# Fitting an antibody to the enteropeptidase CUB domain

A tryptophan sits in a loop of the CUB domain of human enteropeptidase, with glutamates close by on either side. It marked the site for a series of variants of an antibody Fv, each made from the best design so far. All structures and binding effects here were computed, and only experiments could confirm them.

Target sequence: CGGPFELWEPNTTFSSTNFPNSYPNLAFCVWILNAQKGKNIQLHFQEFDLENINDVVEIRDGEEADSLLLAVYTGPGPVKDVFSTTNRMTVLLITNDVLARGGFKANFTTG

Starting design: VH: QVQLVQSGAEVKKPGASVKVSCKASGYTGTRGTIHWVRQAPGQGLEWMGYIIPAYGLTKYNEKFRGKATMTSDTSASTAYMELSSLRSDDTAVYYCARHGYDGHGFAYWGQGTTVTVSS VL: DIVMTQSPSTLSASVGDRVTITCKASQDVSIWLAWYQQKPGKAPKLLISDATSLESGVPSRFSGSGSGTEFTLTISSLQPDDFATYFCQQYRSSPTTFGQGTKLEIK

Predicted complex (target, then binder):
Amino acid sequence: CGGPFELWEPNTTFSSTNFPNSYPNLAFCVWILNAQKGKNIQLHFQEFDLENINDVVEIRDGEEADSLLLAVYTGPGPVKDVFSTTNRMTVLLITNDVLARGGFKANFTTG
Amino acid sequence: QVQLVQSGAEVKKPGASVKVSCKASGYTGTRGTIHWVRQAPGQGLEWMGYIIPAYGLTKYNEKFRGKATMTSDTSASTAYMELSSLRSDDTAVYYCARHGYDGHGFAYWGQGTTVTVSS
Amino acid sequence: DIVMTQSPSTLSASVGDRVTITCKASQDVSIWLAWYQQKPGKAPKLLISDATSLESGVPSRFSGSGSGTEFTLTISSLQPDDFATYFCQQYRSSPTTFGQGTKLEIK
Repeated sequence: CGGPFELWEPNTTFSSTNFPNSYPNLAFCVWILNAQKGKNIQLHFQEFDLENINDVVEIRDGEEADSLLLAVYTGPGPVKDVFSTTNRMTVLLITNDVLARGGFKANFTTG
Repeated sequence: QVQLVQSGAEVKKPGASVKVSCKASGYTGTRGTIHWVRQAPGQGLEWMGYIIPAYGLTKYNEKFRGKATMTSDTSASTAYMELSSLRSDDTAVYYCARHGYDGHGFAYWGQGTTVTVSS
Repeated sequence: DIVMTQSPSTLSASVGDRVTITCKASQDVSIWLAWYQQKPGKAPKLLISDATSLESGVPSRFSGSGSGTEFTLTISSLQPDDFATYFCQQYRSSPTTFGQGTKLEIK
């Protein structure tokens, strides 16, 4: 995927690899979203279409591998916005070896 | 209260390799990102890259791609950095570091490992 | 890479003085800047993150200001413990980069 990717600017748009074309099989892609100390992050998916069950987007509250899991999304969208309680959020795309879909396009704001 | 304890000083000849360790303690339930920073004698600080131990994912400063290899042993809470094909200009103090829970700067640093490369 | 340039390279001052160290970035780094103190033979110590946020346990005589391309570390009343080298660090763009350092000498 070329990552991990660190994103610092609010209202930054980011997407799955190859979007709007199919994401890669056997992907493990990581985006780390940052906000100013004391601010929270709101993640919004503009587009979301994953292969059901086997391909997932995990969203965690923080940047650690064992940070609180906020959501696990799979299948076709739309999906709900996700809110952090910290100033960092990790978005992970984890895909298996078959059947890719169009992926996702997302942005985040801070407050 | 995270502590980072690094392996001891190393003296190496040109062409050799060295592996520096960084053991994290005092932080339960997580194996956070470990950054590596070098400081040549009388010089400033240079970021070399990081490893995310739970995922085994690395990001390198392009200057050190091919020179440094970062790995980890999550069962031992230890990150490693190996420097290959050592040259005299690899002589430096090498630090591991982590940012704090609620900040973006490196709040926690190892004590540093001096690597000296001489004939 | 974003180049961080500190000024002055060396600063001599007396106990009680107000001192100011400047860090300039070659590109806009927003507020994503930290300041460190380093004493000889020791690892750097984080003083300030996100341009202005004082780290826990750091004396209140230290403050940071600035955004974009120009940043300032200020020590309002210099103490004997403050002689050290000071570094800025931008983390807006990879690779994260440090300034070359400012050596603060106390007369």

Numbering runs sequentially along each chain. Antibody residues are labelled heavy or light, and all others belong to the target.

## The P4 patch and the central loops

The first variant changed heavy L to M at position 57, in CDR-H2, where leucine rested against the target's P4, F28 and V30. The calculation disfavored it. Methionine reached the same hydrophobic patch, so the contacts did not explain the difference.

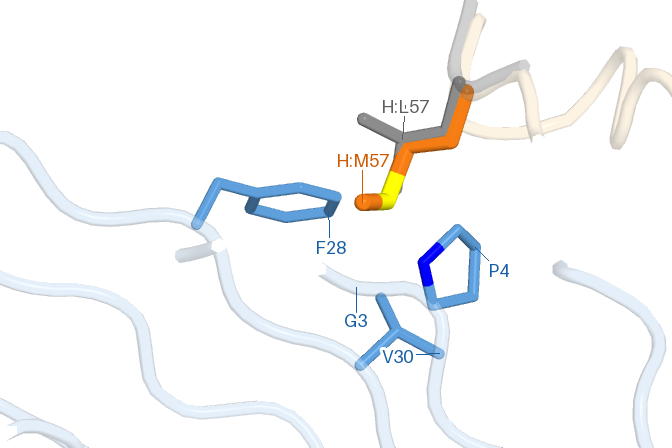
Heavy L to M at position 57 beside P4, F28 and V30, with the old side chain gray, the new one orange and target residues blue. Only one of the repeated predictions is pictured each time, with dashes for its possible hydrogen bonds; some don't hold up in repeat predictions, and the text doesn't count them.

Next came heavy G to R at position 32, heavy H to Y at 104 and light E to W at 55. The glycine had grazed E64 and the glutamate K37, while the histidine lay against W8 and N34 and hydrogen-bonded to A35's backbone. This variant was strongly disfavored and could not be placed reliably. Added bulk may have crowded the interface.

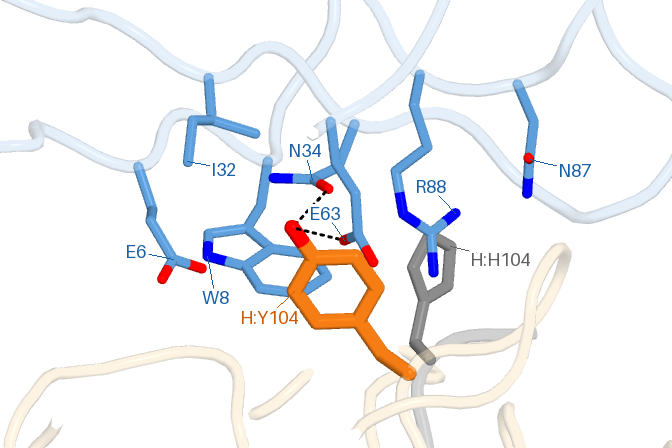
Heavy H to Y at position 104, near W8, N34 and R88.

Heavy G to V at position 32, beside E64, was paired with heavy H to Q at 99, where histidine hydrogen-bonded to E63 and R88. The calculation slightly favored the pair, and both edits were carried forward. Valine packed against E64, while glutamine only brushed W8, E63 and R88. The new packing may have offset the lost bonds, though neither edit was tested alone.

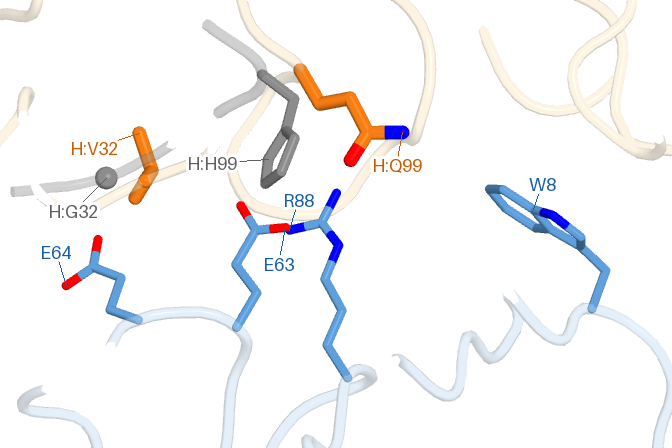
Heavy H to Q at position 99 and G to V at 32, with W8, E63, E64 and R88.

## Around W8 and across the site

Heavy H to T at position 104 came with light S to N at 30. The histidine had touched W8 and N34, and the serine had hydrogen-bonded to E9. The result was strongly disfavored. Asparagine kept the E9 bond, but threonine held only W8, and heavy G100 and G103 lost their backbone bonds to R88, suggesting that CDR-H3 had shifted.

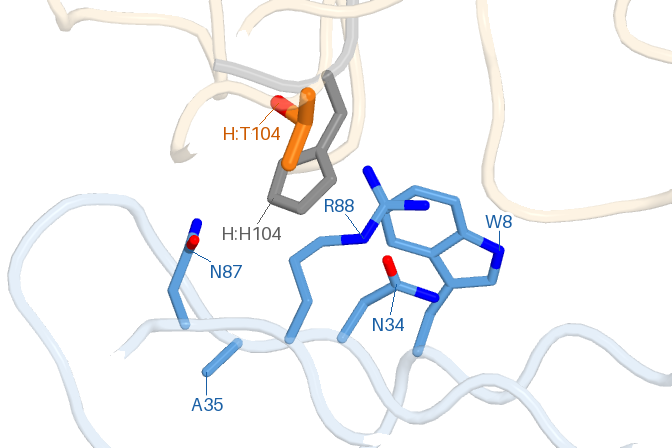
Heavy H to T at position 104, among W8, N34 and R88.

Light R to L at position 92 replaced a CDR-L3 arginine that formed a salt bridge with E9. The calculation was indifferent. Leucine settled against W8 instead, perhaps trading a charge pair for hydrophobic contact of similar worth.

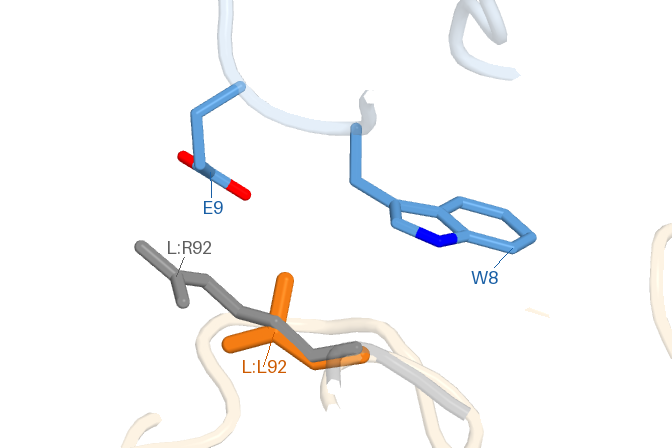
Light R to L at position 92, beside W8 and E9.

The same light edit returned with heavy G to S at position 103, where the glycine's backbone bonded to R88. Again there was no clear preference. Leucine met W8 and serine scarcely reached R88, but a new bond from heavy Q99 to R88 may have compensated.

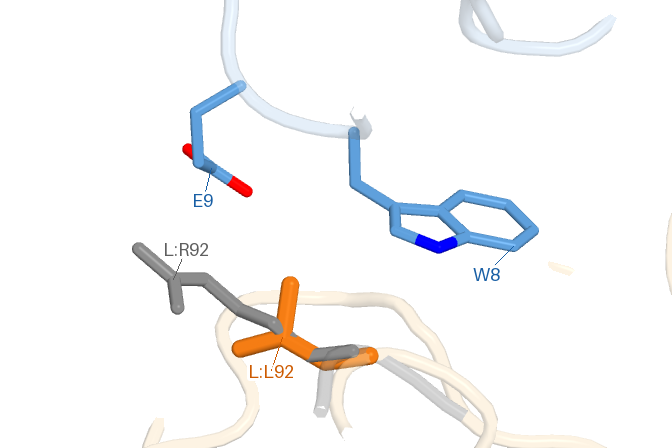
W8 and E9 with light R to L at position 92.

Heavy L to V at position 57 shortened the side chain on P4, F28 and V30, while light S to K at 53 replaced a serine grazing K37. The calculation strongly disfavored this variant and found no dependable binding arrangement. Poorer reach into the patch or repulsion from K37 could have contributed.

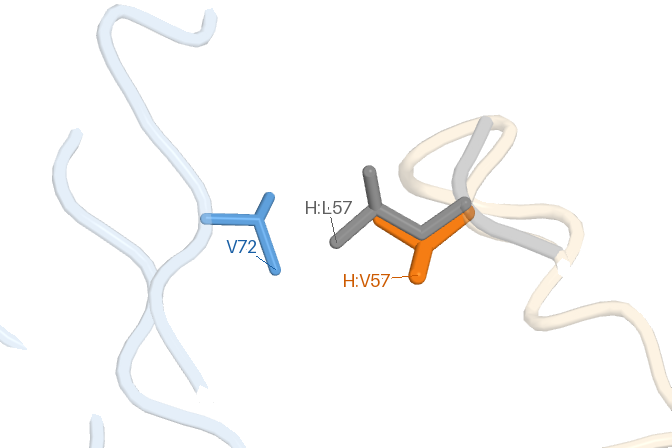
Heavy L to V at position 57 with V72, the earlier binder overlaid on the variant's pose.

Another variant combined heavy Y to A at position 50, heavy H to N at 104 and light W to M at 32. The tyrosine had contacted P4 and E6, the histidine W8 and N34, and the tryptophan W8, E9, A35 and Q36. It was disfavored by a wide margin, and its placement was uncertain. Losing these rings together probably removed too much packing surface.

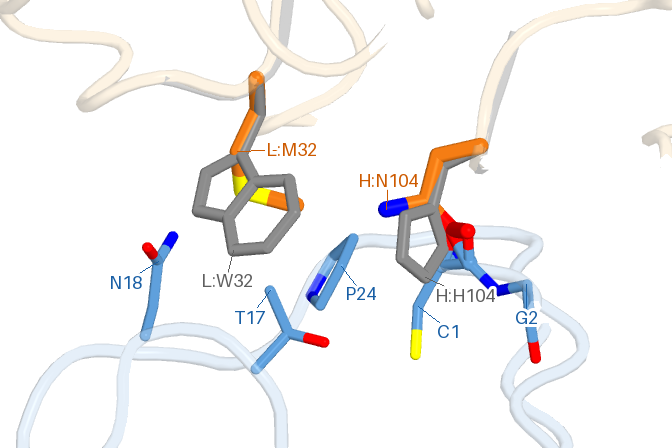
Light W to M at position 32 and heavy H to N at 104 with C1, T17, N18 and P24, the earlier binder overlaid on the variant's pose.

## Between W8 and E63

Heavy Q to R at position 99 changed only the CDR-H3 glutamine that skimmed W8, E63 and R88. This edit was favored and joined the best design so far. Arginine formed a salt bridge with E6 and leaned on W8. Its length and positive charge likely suited this acidic region.

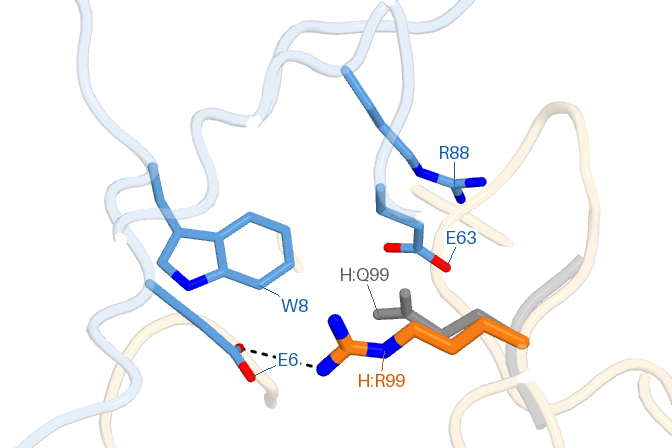
Heavy Q to R at position 99, with E6, W8, E63 and R88.

## The F28 face

Heavy Y to F at position 55 accompanied light W to F at 32. The tyrosine had covered F28, V30, A65 and L92, while the tryptophan packed against W8, A35 and Q36 and bonded to E9 and W8's backbone. The calculation strongly disfavored the pair. Heavy F55 kept its neighbors and added E64, but light F32 retained only W8 packing, and heavy L57 left its patch. The smaller light-chain ring may have mattered, though its effect was not isolated.

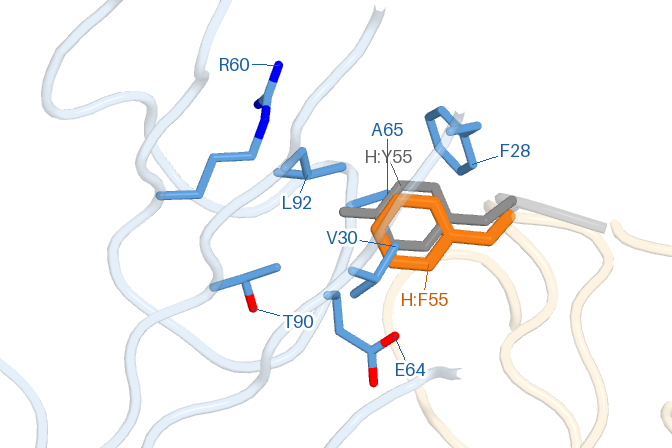
Heavy Y to F at position 55, facing F28, V30, A65 and L92.

Heavy R to Y at position 31, which lay against D66, came with heavy L to F at 57, on P4, F28 and V30. The combination was disfavored. Both rings kept those contacts, but heavy Y55 lost V30 and light W32 lost its hydrogen bonds, possibly because the antibody shifted to accommodate the edits.

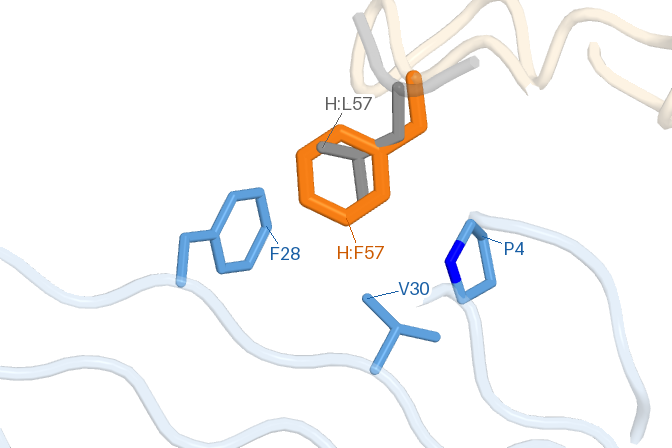
Heavy L to F at position 57, with P4, F28 and V30.

The next edits were heavy Y to D at position 55, heavy G to E at 100 and light I to T at 31. The tyrosine had covered the F28 face, the glycine's backbone had bonded to R88, and the isoleucine had touched Q36. Together they were strongly disfavored. Glutamate kept the backbone bond and threonine bonded to Q36, but aspartate lost V30 and L92. A short, charged side chain probably fitted that hydrophobic surface poorly.

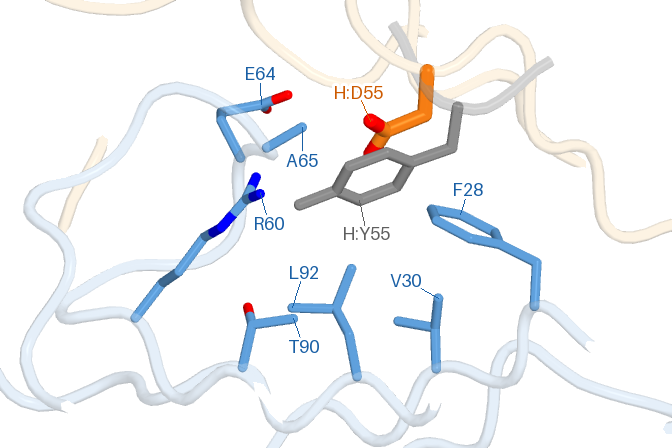
Heavy Y to D at position 55, near F28, V30, A65 and L92.

## E6, the acidic loop and their neighbors

Heavy T to K at position 33 replaced a CDR-H1 threonine that just reached E64. With it came light T to S at 52 and light S to N at 93, where neither original made steady contact. The calculation saw little difference. Lysine formed a salt bridge with E6 and a backbone bond to E64, while the edited light residues stayed unengaged. Heavy Y50 lost its own E6 bond, so gains and losses may have cancelled.

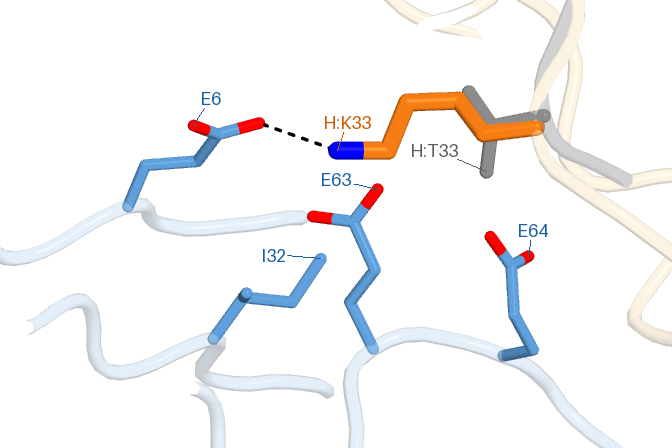
Heavy T to K at position 33, with E6, E63 and E64.

That lysine edit was then paired with heavy F to L at position 106, which had no lasting target contact. This variant was neither favored nor disfavored. Lysine bridged E6 and E63, and leucine remained off the target. Heavy Y50 again lost its E6 bond and heavy R99 left W8, perhaps balancing the gain.

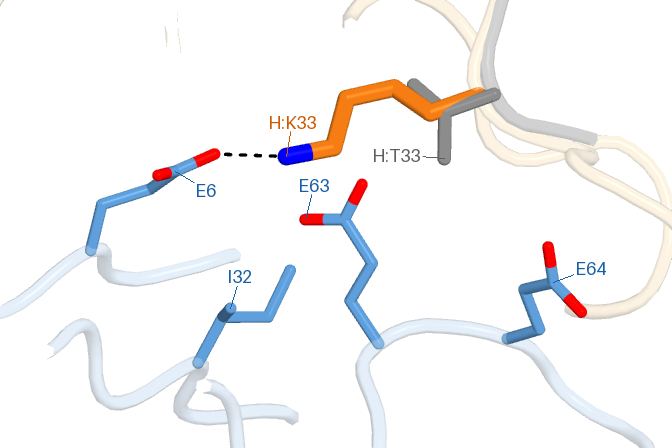
E6, I32, E63 and E64 around heavy T to K at position 33.

Heavy R to H at position 31, against D66, was tried with heavy L to W at 57, on the P4 patch. The pair was slightly disfavored. Histidine kept D66, and tryptophan extended the leucine's contacts to G2 and G3. However, heavy Y50 and K59 lost contacts with P4, suggesting that the large ring displaced its neighbors.

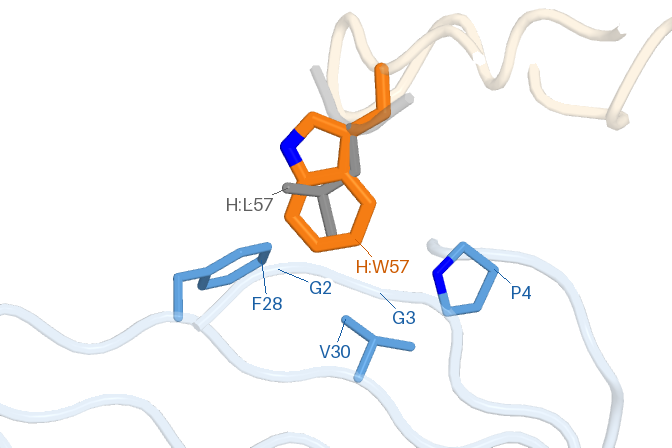
Heavy L to W at position 57, with G2, G3, P4, F28 and V30.

Heavy V to G at position 32 was combined with heavy T to K at 33 and heavy F to L at 106. The valine and threonine had only grazed E64, and the phenylalanine had no steady partner on the target. The calculation favored this variant, and all three edits were kept. Glycine's backbone bonded to E64, lysine bridged E6 and E63, and leucine stayed clear. Heavy R98 also gained a salt bridge with E64, and heavy R99 with E63.

Because the other two edits had been neutral together, restoring glycine made the difference in this setting. It may have let CDR-H1 settle closer to the acidic loop once lysine was present.

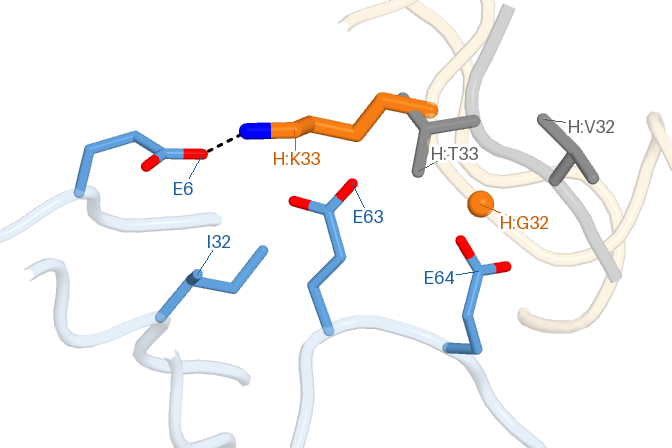
Heavy T to K at position 33 and V to G at 32, with E6, E63 and E64.

## Beside E64

Heavy R to Y at position 98 replaced the arginine paired with E64. The calculation had no real preference. Tyrosine hydrogen-bonded to the same glutamate, so the salt bridge appeared dispensable.

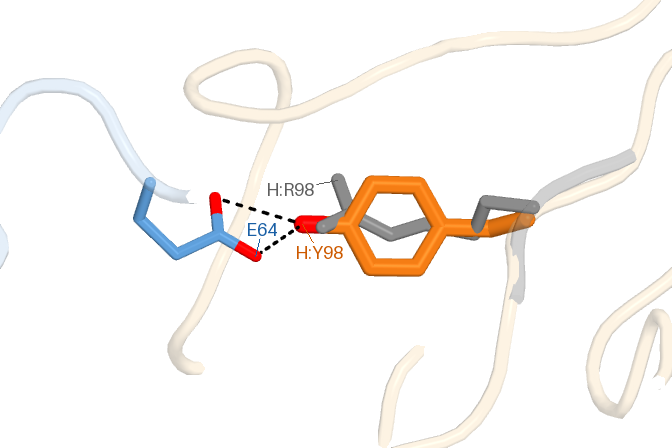
Heavy R to Y at position 98, beside E64.

Heavy R to H at position 98 replaced that same E64 partner, alongside heavy T to N at 28, which lacked steady contact. The outcome was essentially unchanged. Histidine only brushed E63 and asparagine E64, but new backbone bonds from heavy T30 and R31 to E64 may have filled in.

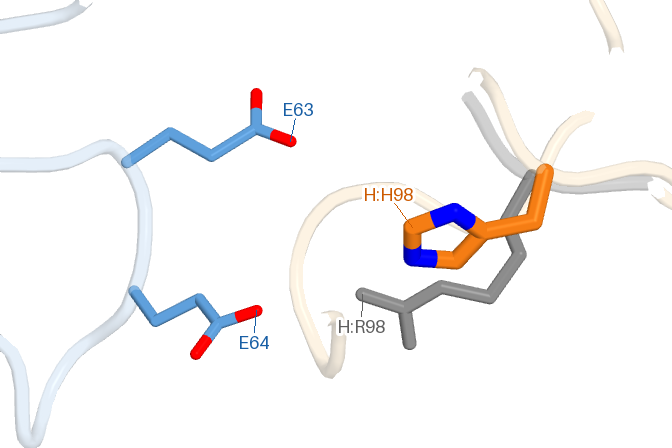
Heavy R to H at position 98, with E63 and E64.

## The whole interface

The best design overall differed from the start by heavy T to K at position 33, heavy H to R at 99 and heavy F to L at 106. The calculation strongly favored it over the starting antibody and modelled its interface with confidence.

Final design: VH: QVQLVQSGAEVKKPGASVKVSCKASGYTGTRGKIHWVRQAPGQGLEWMGYIIPAYGLTKYNEKFRGKATMTSDTSASTAYMELSSLRSDDTAVYYCARRGYDGHGLAYWGQGTTVTVSS VL: DIVMTQSPSTLSASVGDRVTITCKASQDVSIWLAWYQQKPGKAPKLLISDATSLESGVPSRFSGSGSGTEFTLTISSLQPDDFATYFCQQYRSSPTTFGQGTKLEIK

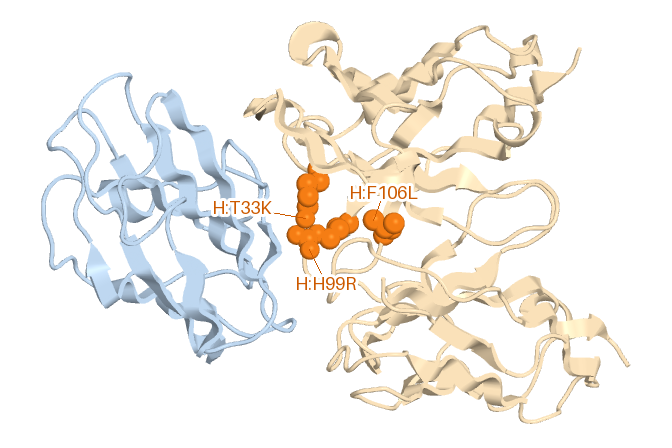
The final complex, with the target pale blue, the binder pale orange and side chains that differ from the start as orange spheres.

The predictions favored long, positive side chains facing E6 and E63. The evidence was clearest for heavy R99, while heavy K33 was part of a gain only alongside heavy G32 and L106. Charge seemed optional at heavy 98 and light 92, where salt bridges were replaced without a clear cost.

Around that center, the favored model placed heavy L57 and Y55 on the hydrophobic surface of P4, F28, V30 and L92. The rings of heavy H104, light W32 and light Y91 lay against W8, and the CDR-H3 backbone held R88.

The predictions argued for keeping leucine at heavy 57 and against replacing heavy Y55, heavy H104 or light W32. Every variant that altered those three rings was strongly disfavored, although each carried other edits as well.